Reading a Nanobody Interface with Heme Oxygenase

Our starting design is a nanobody set against a mostly helical surface of biliverdin-producing heme oxygenase from Pseudomonadota. Every structure and binding effect here comes from computation, not measurement.

Target: MDTTTTSTATLSHSQALKAASHGTHERLDQRIMRAEPFAALANYGRFLQVQWRFHHDIAALYARADLALLLPDLAERQRLREIEQDLADLGLALPAPGAQAPALDPEHCPLAEALGWFYVAEGSNLGAALLFKATAALGLDEQRGARHLAGHPDGRLRHWRGFTGMLDAQPLRPAEQELMAGGARAAFTRVHRHVDELLA

Starting nanobody: EVQVVESGGGLVQPGGSLRLSCAASGFPVLGFAVLMGWYRQAPGNQHERVAIISPSGETEYPDSVKGRFTISRDNAKNTGYLQMNSLKSEDTAVYYCAADGGIFAFLEYWGQGTQVTVSS

Structure prediction before any mutation:
Amino acid sequence: MDTTTTSTATLSHSQALKAASHGTHERLDQRIMRAEPFAALANYGRFLQVQWRFHHDIAALYARADLALLLPDLAERQRLREIEQDLADLGLALPAPGAQAPALDPEHCPLAEALGWFYVAEGSNLGAALLFKATAALGLDEQRGARHLAGHPDGRLRHWRGFTGMLDAQPLRPAEQELMAGGARAAFTRVHRHVDELLA
Amino acid sequence: EVQVVESGGGLVQPGGSLRLSCAASGFPVLGFAVLMGWYRQAPGNQHERVAIISPSGETEYPDSVKGRFTISRDNAKNTGYLQMNSLKSEDTAVYYCAADGGIFAFLEYWGQGTQVTVSS
Repeated sequence: MDTTTTSTATLSHSQALKAASHGTHERLDQRIMRAEPFAALANYGRFLQVQWRFHHDIAALYARADLALLLPDLAERQRLREIEQDLADLGLALPAPGAQAPALDPEHCPLAEALGWFYVAEGSNLGAALLFKATAALGLDEQRGARHLAGHPDGRLRHWRGFTGMLDAQPLRPAEQELMAGGARAAFTRVHRHVDELLA
Repeated sequence: EVQVVESGGGLVQPGGSLRLSCAASGFPVLGFAVLMGWYRQAPGNQHERVAIISPSGETEYPDSVKGRFTISRDNAKNTGYLQMNSLKSEDTAVYYCAADGGIFAFLEYWGQGTQVTVSS
């Protein structure tokens, strides 16, 4: 143990979010993979419906003026339209929204809470590279069925680092840091609920 | 279980080169690492990212190592590499590989580290 560890109490916001949400994130990844979402088109179709529900839950975040000021490319990060096109490619209707409303007021919640939810959405954009490769065995690609998973021309890593750079620069008070961590945990928990309802 | 193992560290004179390797395995999503990165920590300092690479080969470097360090990866072997050239005494640190193969790629798995020492 390094006895000069007072500096380790100043984790970056993205490092702190990772630490605060690790358990909820790991449980979600494991649960999704147990449902074998890439074993058949029907499984993938249900996974697409989970994606639609989550992106529908957070859709209003992408219209927030305060987020747009922090991320000039905010509108380009939204994947909801691509998910809807992918569902249509597979002949699937949009699912009903979940029976319960999310614990999120995307238009009016504090910015810190919104950033926590947005952290989960942005992390899934980076992880989509893995999922995109998996869809090839189903005969899908960026023009049919897997559009929302395809990389942006500007690159996934650049988008992720732009987001974390912005996040780490925010002057958040401790109470705001707690709101942000709570938002990230709530987002992972919300996706987990959609998974349980649709992939069961 | 996920394993991330670094190798290739050692002692080198200023101006020299080293190549670090990172072997990753056991990822729960398709067995494959999505994001790989290298970090370093000198005594008394926090971790500094020195390179990160995406599955498609996109890379980023901080100014402190840009032009001297090159990250690459071999997706078939699930292995990453850090080529370090024109080494300086200030590059002395423990170098850690970090990798993530989850649906949410947050560099969650770290190796034990490999010591790089640059001194004459």

Numbering runs sequentially along each chain, without an antibody scheme. The nanobody's CDR1 loop rests on target Met33 and Leu130, while CDR2 reaches target Ala129, Leu157 and Arg161. CDR3 sets Ile103, Phe104 and Phe106 against the helices around target His25. Each candidate carries one nanobody mutation and is compared with the template, the best design so far.

What happens when F106S trades a CDR3 ring for a small hydroxyl side chain?

Result: The modelled interaction gets stronger, and Ser106 joins the template. Phe106 lies against target Lys18, His25, Tyr119, Gly123 and Trp160, whereas serine only grazes the site. Lost contacts do not explain a gain, though the ring may crowd the loop.

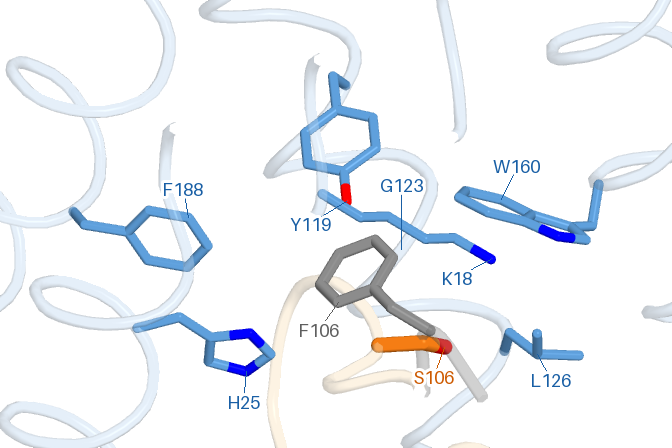
F106S, with the old side chain gray, the new one orange, and target residues including Lys18, His25 and Tyr119 blue. The close-ups each come from a single predicted structure, whose polar contacts are dashed; the text counts only contacts that most of the models share.

How does a long, positive side chain fare there, in S106K?

Result: The calculation strongly disfavors it. Serine's light touch gives way to no dependable placement of the nanobody. Lysine may be too long, or repelled by target Lys18.

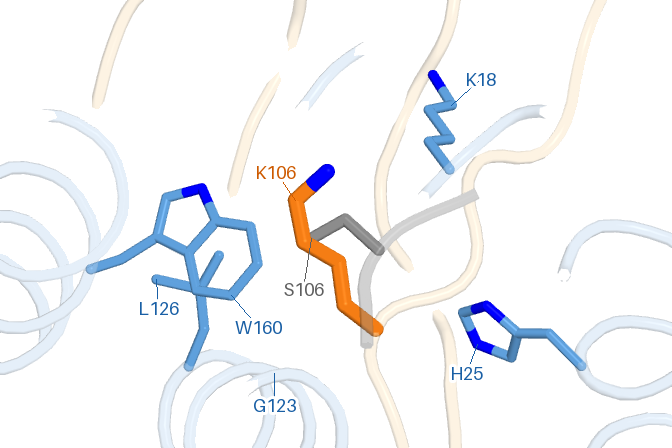
S106K beside target Lys18, His25 and Trp160.

What about I103T, which makes a branched CDR3 residue smaller and polar?

Result: It is predicted to be very damaging. Ile103 nestles against target Asp29, Ile32, Met33 and Leu131, its backbone hydrogen-bonded to Asp29. Threonine yields no reliable pose, plausibly because this largely greasy patch prefers hydrocarbon.

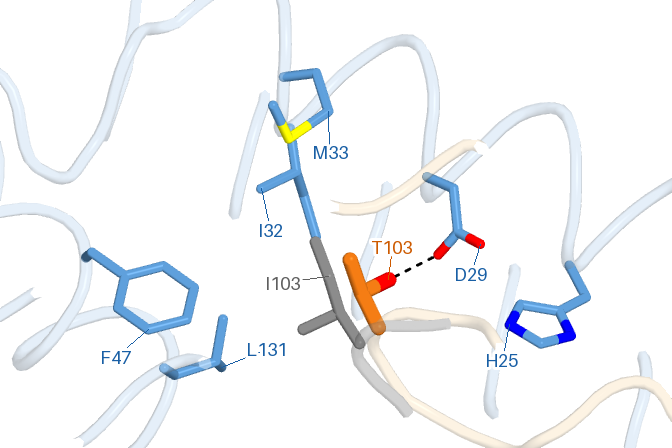
I103T near target Asp29, Ile32, Met33 and Leu131.

In CDR2, what does E58L do?

Result: The modelled interaction gets much weaker. Glu58 touches target Leu157, yet offering that leucine a hydrophobic partner leaves the complex uncertain. This contact alone does not explain the loss.

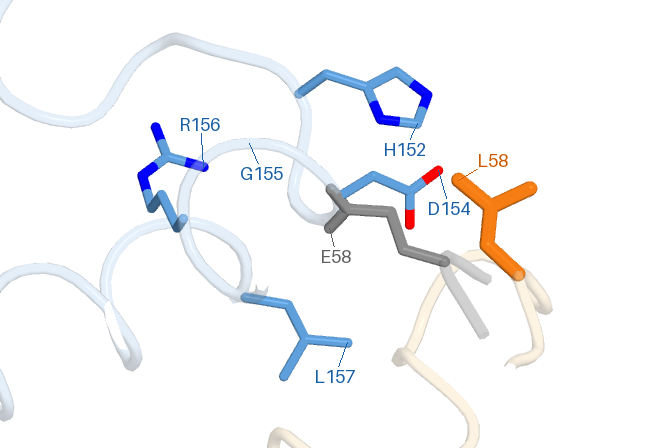
E58L alongside target Gly155, Arg156 and Leu157.

Back in CDR3, how does the aromatic ring of L107F compare?

Result: It is predicted to be harmful. Leu107 leans on target His22, His25 and Glu26, while the candidate cannot be placed with confidence. The ring may fit this helix face poorly.

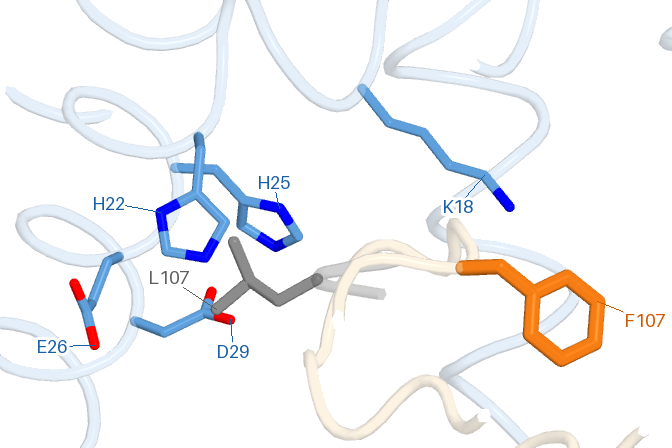
L107F laid onto the earlier design's pose, by target His22, His25 and Glu26.

And going smaller, with L107S?

Result: This candidate is heavily disfavored by the calculation. No trustworthy pose shows what replaces leucine's packing, which seems to matter in this template.

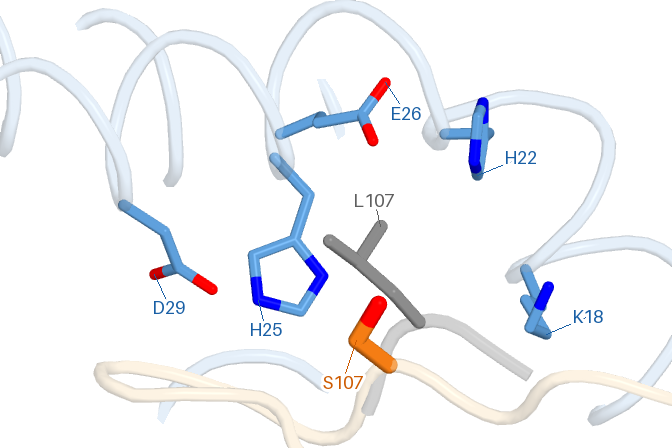
L107S facing target His22, His25 and Glu26.

What comes of moving a methyl branch in CDR1, with L30I?

Result: The modelled interaction weakens. Leu30 touches target Met33 and Leu130; isoleucine keeps Leu130 but exchanges Met33 for Ala134. Nanobody Pro28 and Val29 gain contacts without offsetting the change, suggesting that leucine's shape suits the site better.

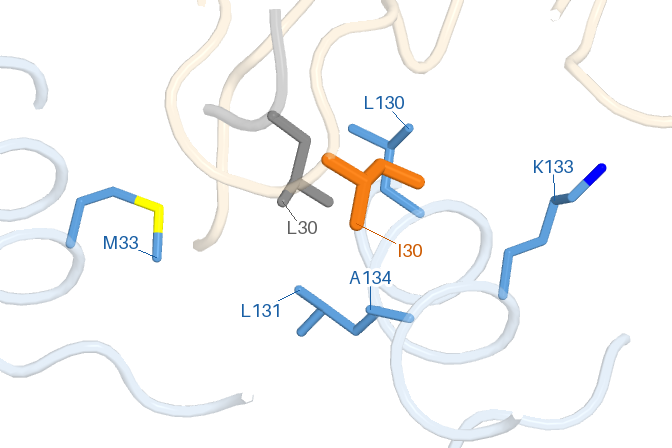
L30I among target Met33, Leu130 and Ala134.

What if L35D puts a charge in CDR1?

Result: The prediction is severe damage. Leu35 sits against target Leu126 and Leu157, and aspartate gives no credible arrangement. Burying a carboxylate between leucines is probably costly.

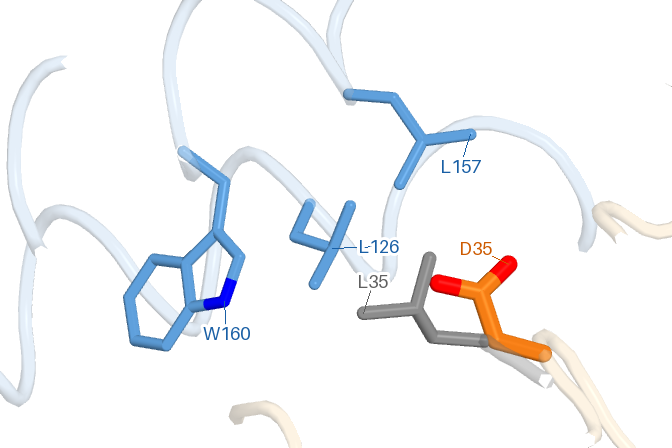
L35D with target Leu126, Leu157 and Trp160.

How does the uncharged L35T fare?

Result: It is predicted to be harmful, though less so. The pose is again unresolved, and threonine is probably too short and polar to stand in against the target's leucines.

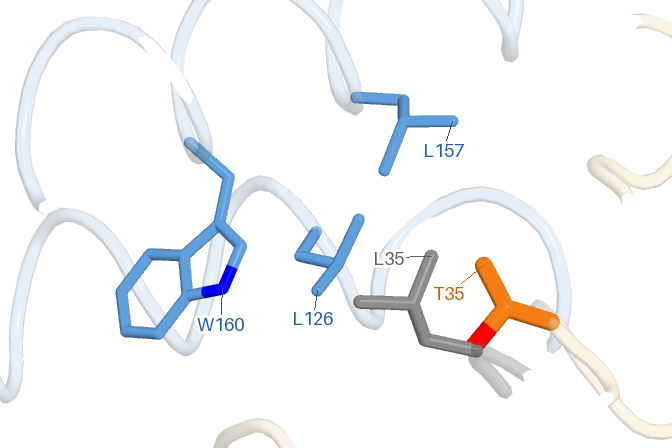
L35T with target Leu126, Leu157 and Trp160.

What does A105D do in CDR3?

Result: The calculation disfavors it sharply. In the template, Ala105 meets target Tyr119 and Phe188, its backbone hydrogen-bonded to target His25. Aspartate leaves the placement in doubt, perhaps lacking room and water beside these rings.

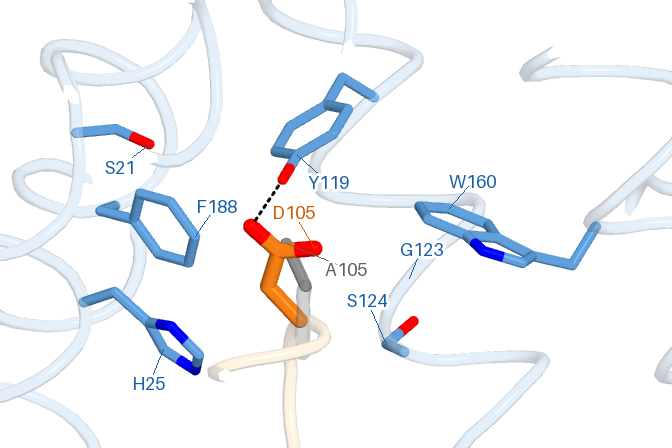
A105D amid target His25, Tyr119 and Phe188.

What follows when E60F replaces a CDR2 acid with a ring?

Result: The modelled interaction gets weaker. Glu60 forms a salt bridge with target Arg161, and the candidate has no well-defined pose. Losing the charge pair is a likely cause.

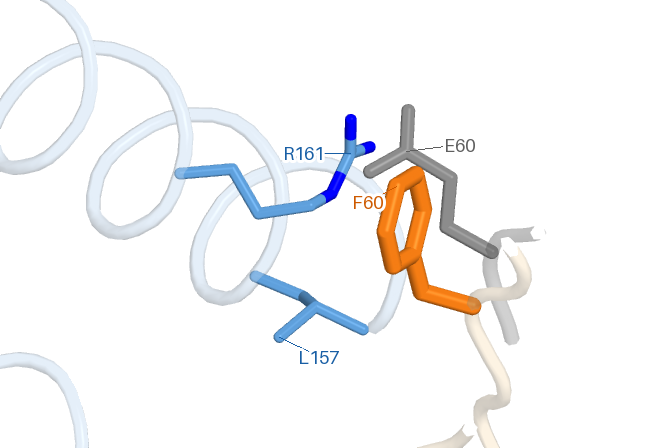
E60F next to target Leu157 and Arg161.

And if S56D adds an acid to that loop?

Result: It is predicted to be advantageous, and Asp56 enters the template. Ser56 has no lasting target contact, whereas aspartate forms a salt bridge with target Arg156. That pairing may contribute here.

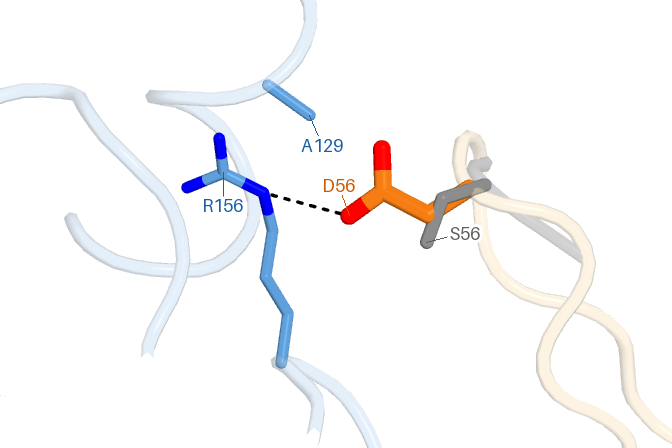
S56D near target Ala129 and Arg156.

How does an amide behave in CDR3, with I103N?

Result: The calculation disfavors it. Asparagine hydrogen-bonds to target His25, abandoning isoleucine's contacts with target Asp29, Ile32, Met33 and Leu131. The nanobody shifts, and its Ile52, Phe104 and Leu107 lose packing while Pro55 gains some. As with threonine, polarity seems a poor substitute for hydrophobic fit.

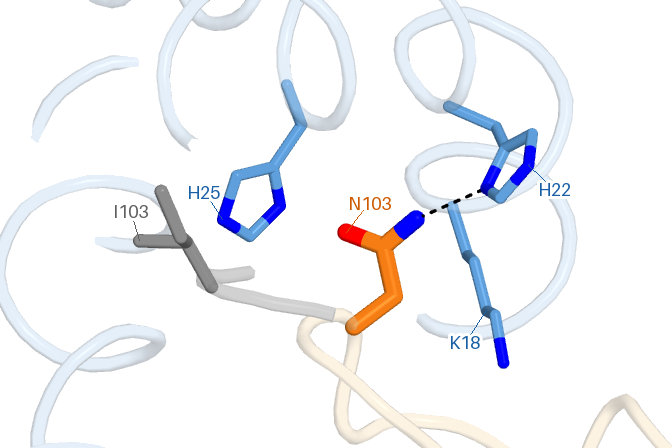
I103N, with the old binder laid onto the new pose, near target Lys18, His22 and His25.

What about exchanging CDR2's proline, in P55L?

Result: The mutation is predicted to be helpful and is carried forward. Pro55 touches only target Ala129; leucine also reaches Leu130 and Lys133, probably burying more nonpolar surface. Elsewhere, nanobody Glu108 meets target Lys18, while nanobody Ile103 lets go of target Met33.

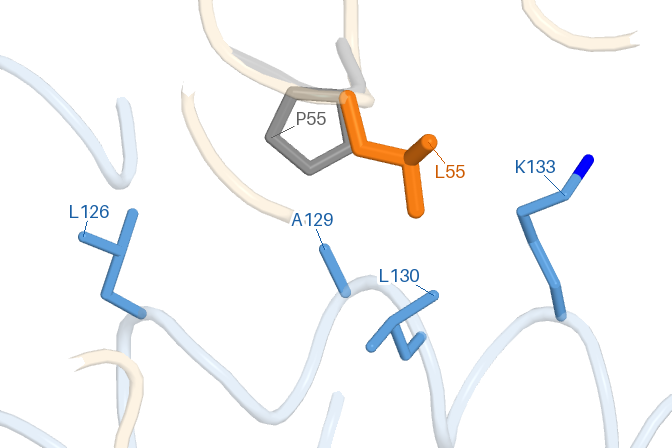
P55L beside target Ala129, Leu130 and Lys133.

What happens when D56G removes the neighboring side chain?

Result: It is predicted to be harmless, with no clear gain, so the template keeps Asp56. Glycine loses the salt bridge to target Arg156 and makes no steady contact. With Leu55 present, that bridge appears dispensable, although a new hydrogen bond from nanobody Ser106 to target His25 may compensate.

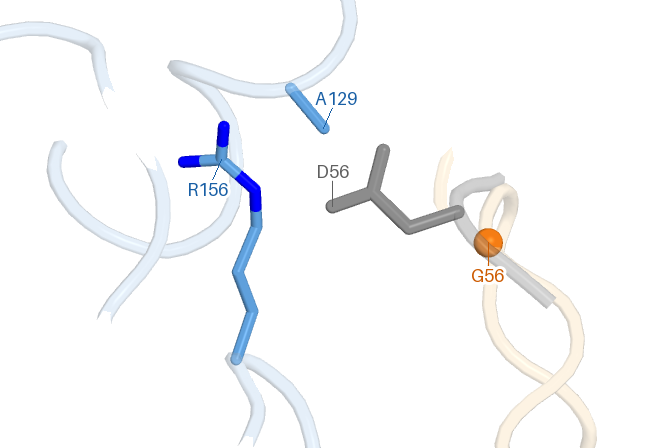
D56G near target Ala129 and Arg156.

How does L107N fare in CDR3?

Result: The modelled interaction is about unchanged, and the template stands. Asparagine loses leucine's contact with target Glu26 but stays against His22 and His25 and hydrogen-bonds to His22, apparently an even trade.

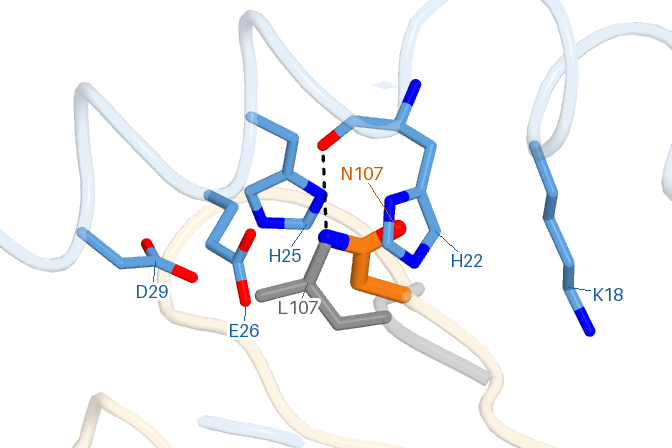
L107N by target His22, His25 and Glu26.

What does L107S do on the present template?

Result: This time it is predicted to be tolerated, leaving the template as it is. A hydrogen bond to target His25 replaces leucine's packing. Since the earlier attempt the template has acquired S56D and P55L, which together may make it less reliant on Leu107.

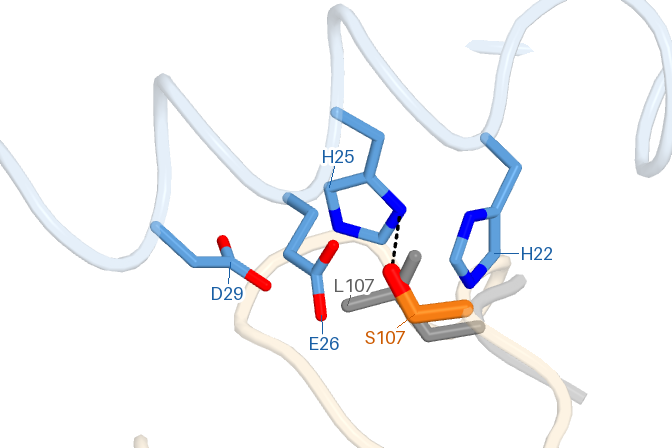
L107S with target His22, His25, Glu26 and Asp29.

And trimming CDR2 with S54G?

Result: The calculation is essentially indifferent, so Ser54 stays. Serine and glycine both merely brush target Leu157, presumably leaving little to lose.

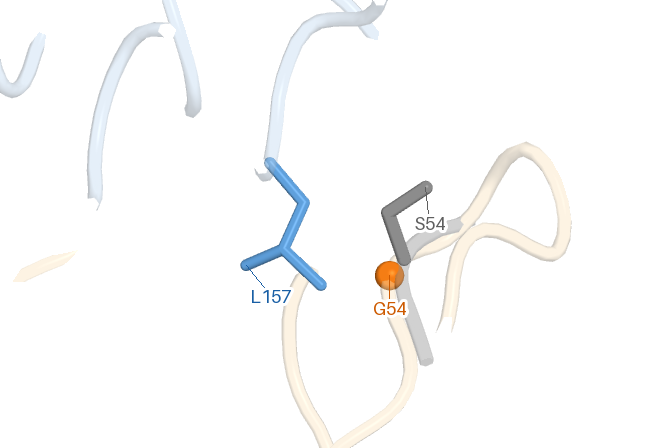
S54G beside target Leu157.

The best design in the series combines F106S, S56D and P55L. The calculation favors it greatly over the start, with moderate confidence in the predicted interface.

Its sequence: EVQVVESGGGLVQPGGSLRLSCAASGFPVLGFAVLMGWYRQAPGNQHERVAIISLDGETEYPDSVKGRFTISRDNAKNTGYLQMNSLKSEDTAVYYCAADGGIFASLEYWGQGTQVTVSS

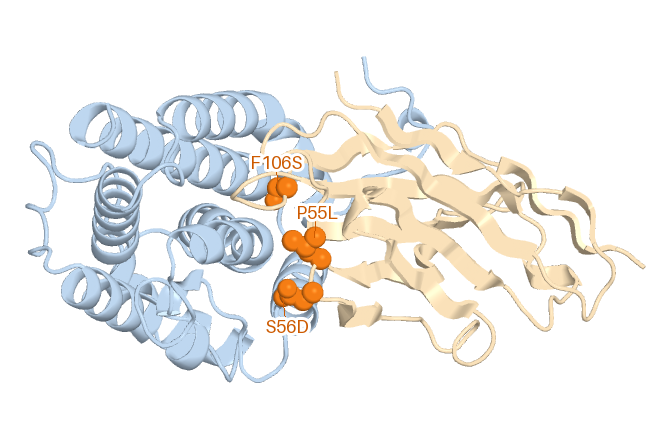
The whole final complex, with the target pale blue, the nanobody pale orange, and the side chains from F106S, S56D and P55L as orange spheres.

What, then, does this target want? The predictions favor well-shaped hydrophobic side chains across the loops: Leu30 on target Met33 and Leu130, Leu35 on target Leu126 and Leu157, Leu55 reaching target Leu130 and Lys133, and Ile103 on target Ile32 and Leu131. Nanobody Phe104 also lies against target Leu28, Val120 and Phe188, though no candidate tests it. Beside it, small residues are preferred, with alanine at 105 and serine at 106.

They also favor keeping the nanobody's Glu58 near target Leu157 and its Glu60 paired with target Arg161. Nanobody positions 54 and 56 accept glycine in the best design, and 107 accepts asparagine or serine there, although leucine is the safer choice across templates.

The changes to avoid, by these predictions, are polar residues at nanobody positions 35 and 103, aspartate at 105, lysine or phenylalanine at 106, phenylalanine at 107, isoleucine at 30, and hydrophobic replacements for the glutamates at 58 and 60.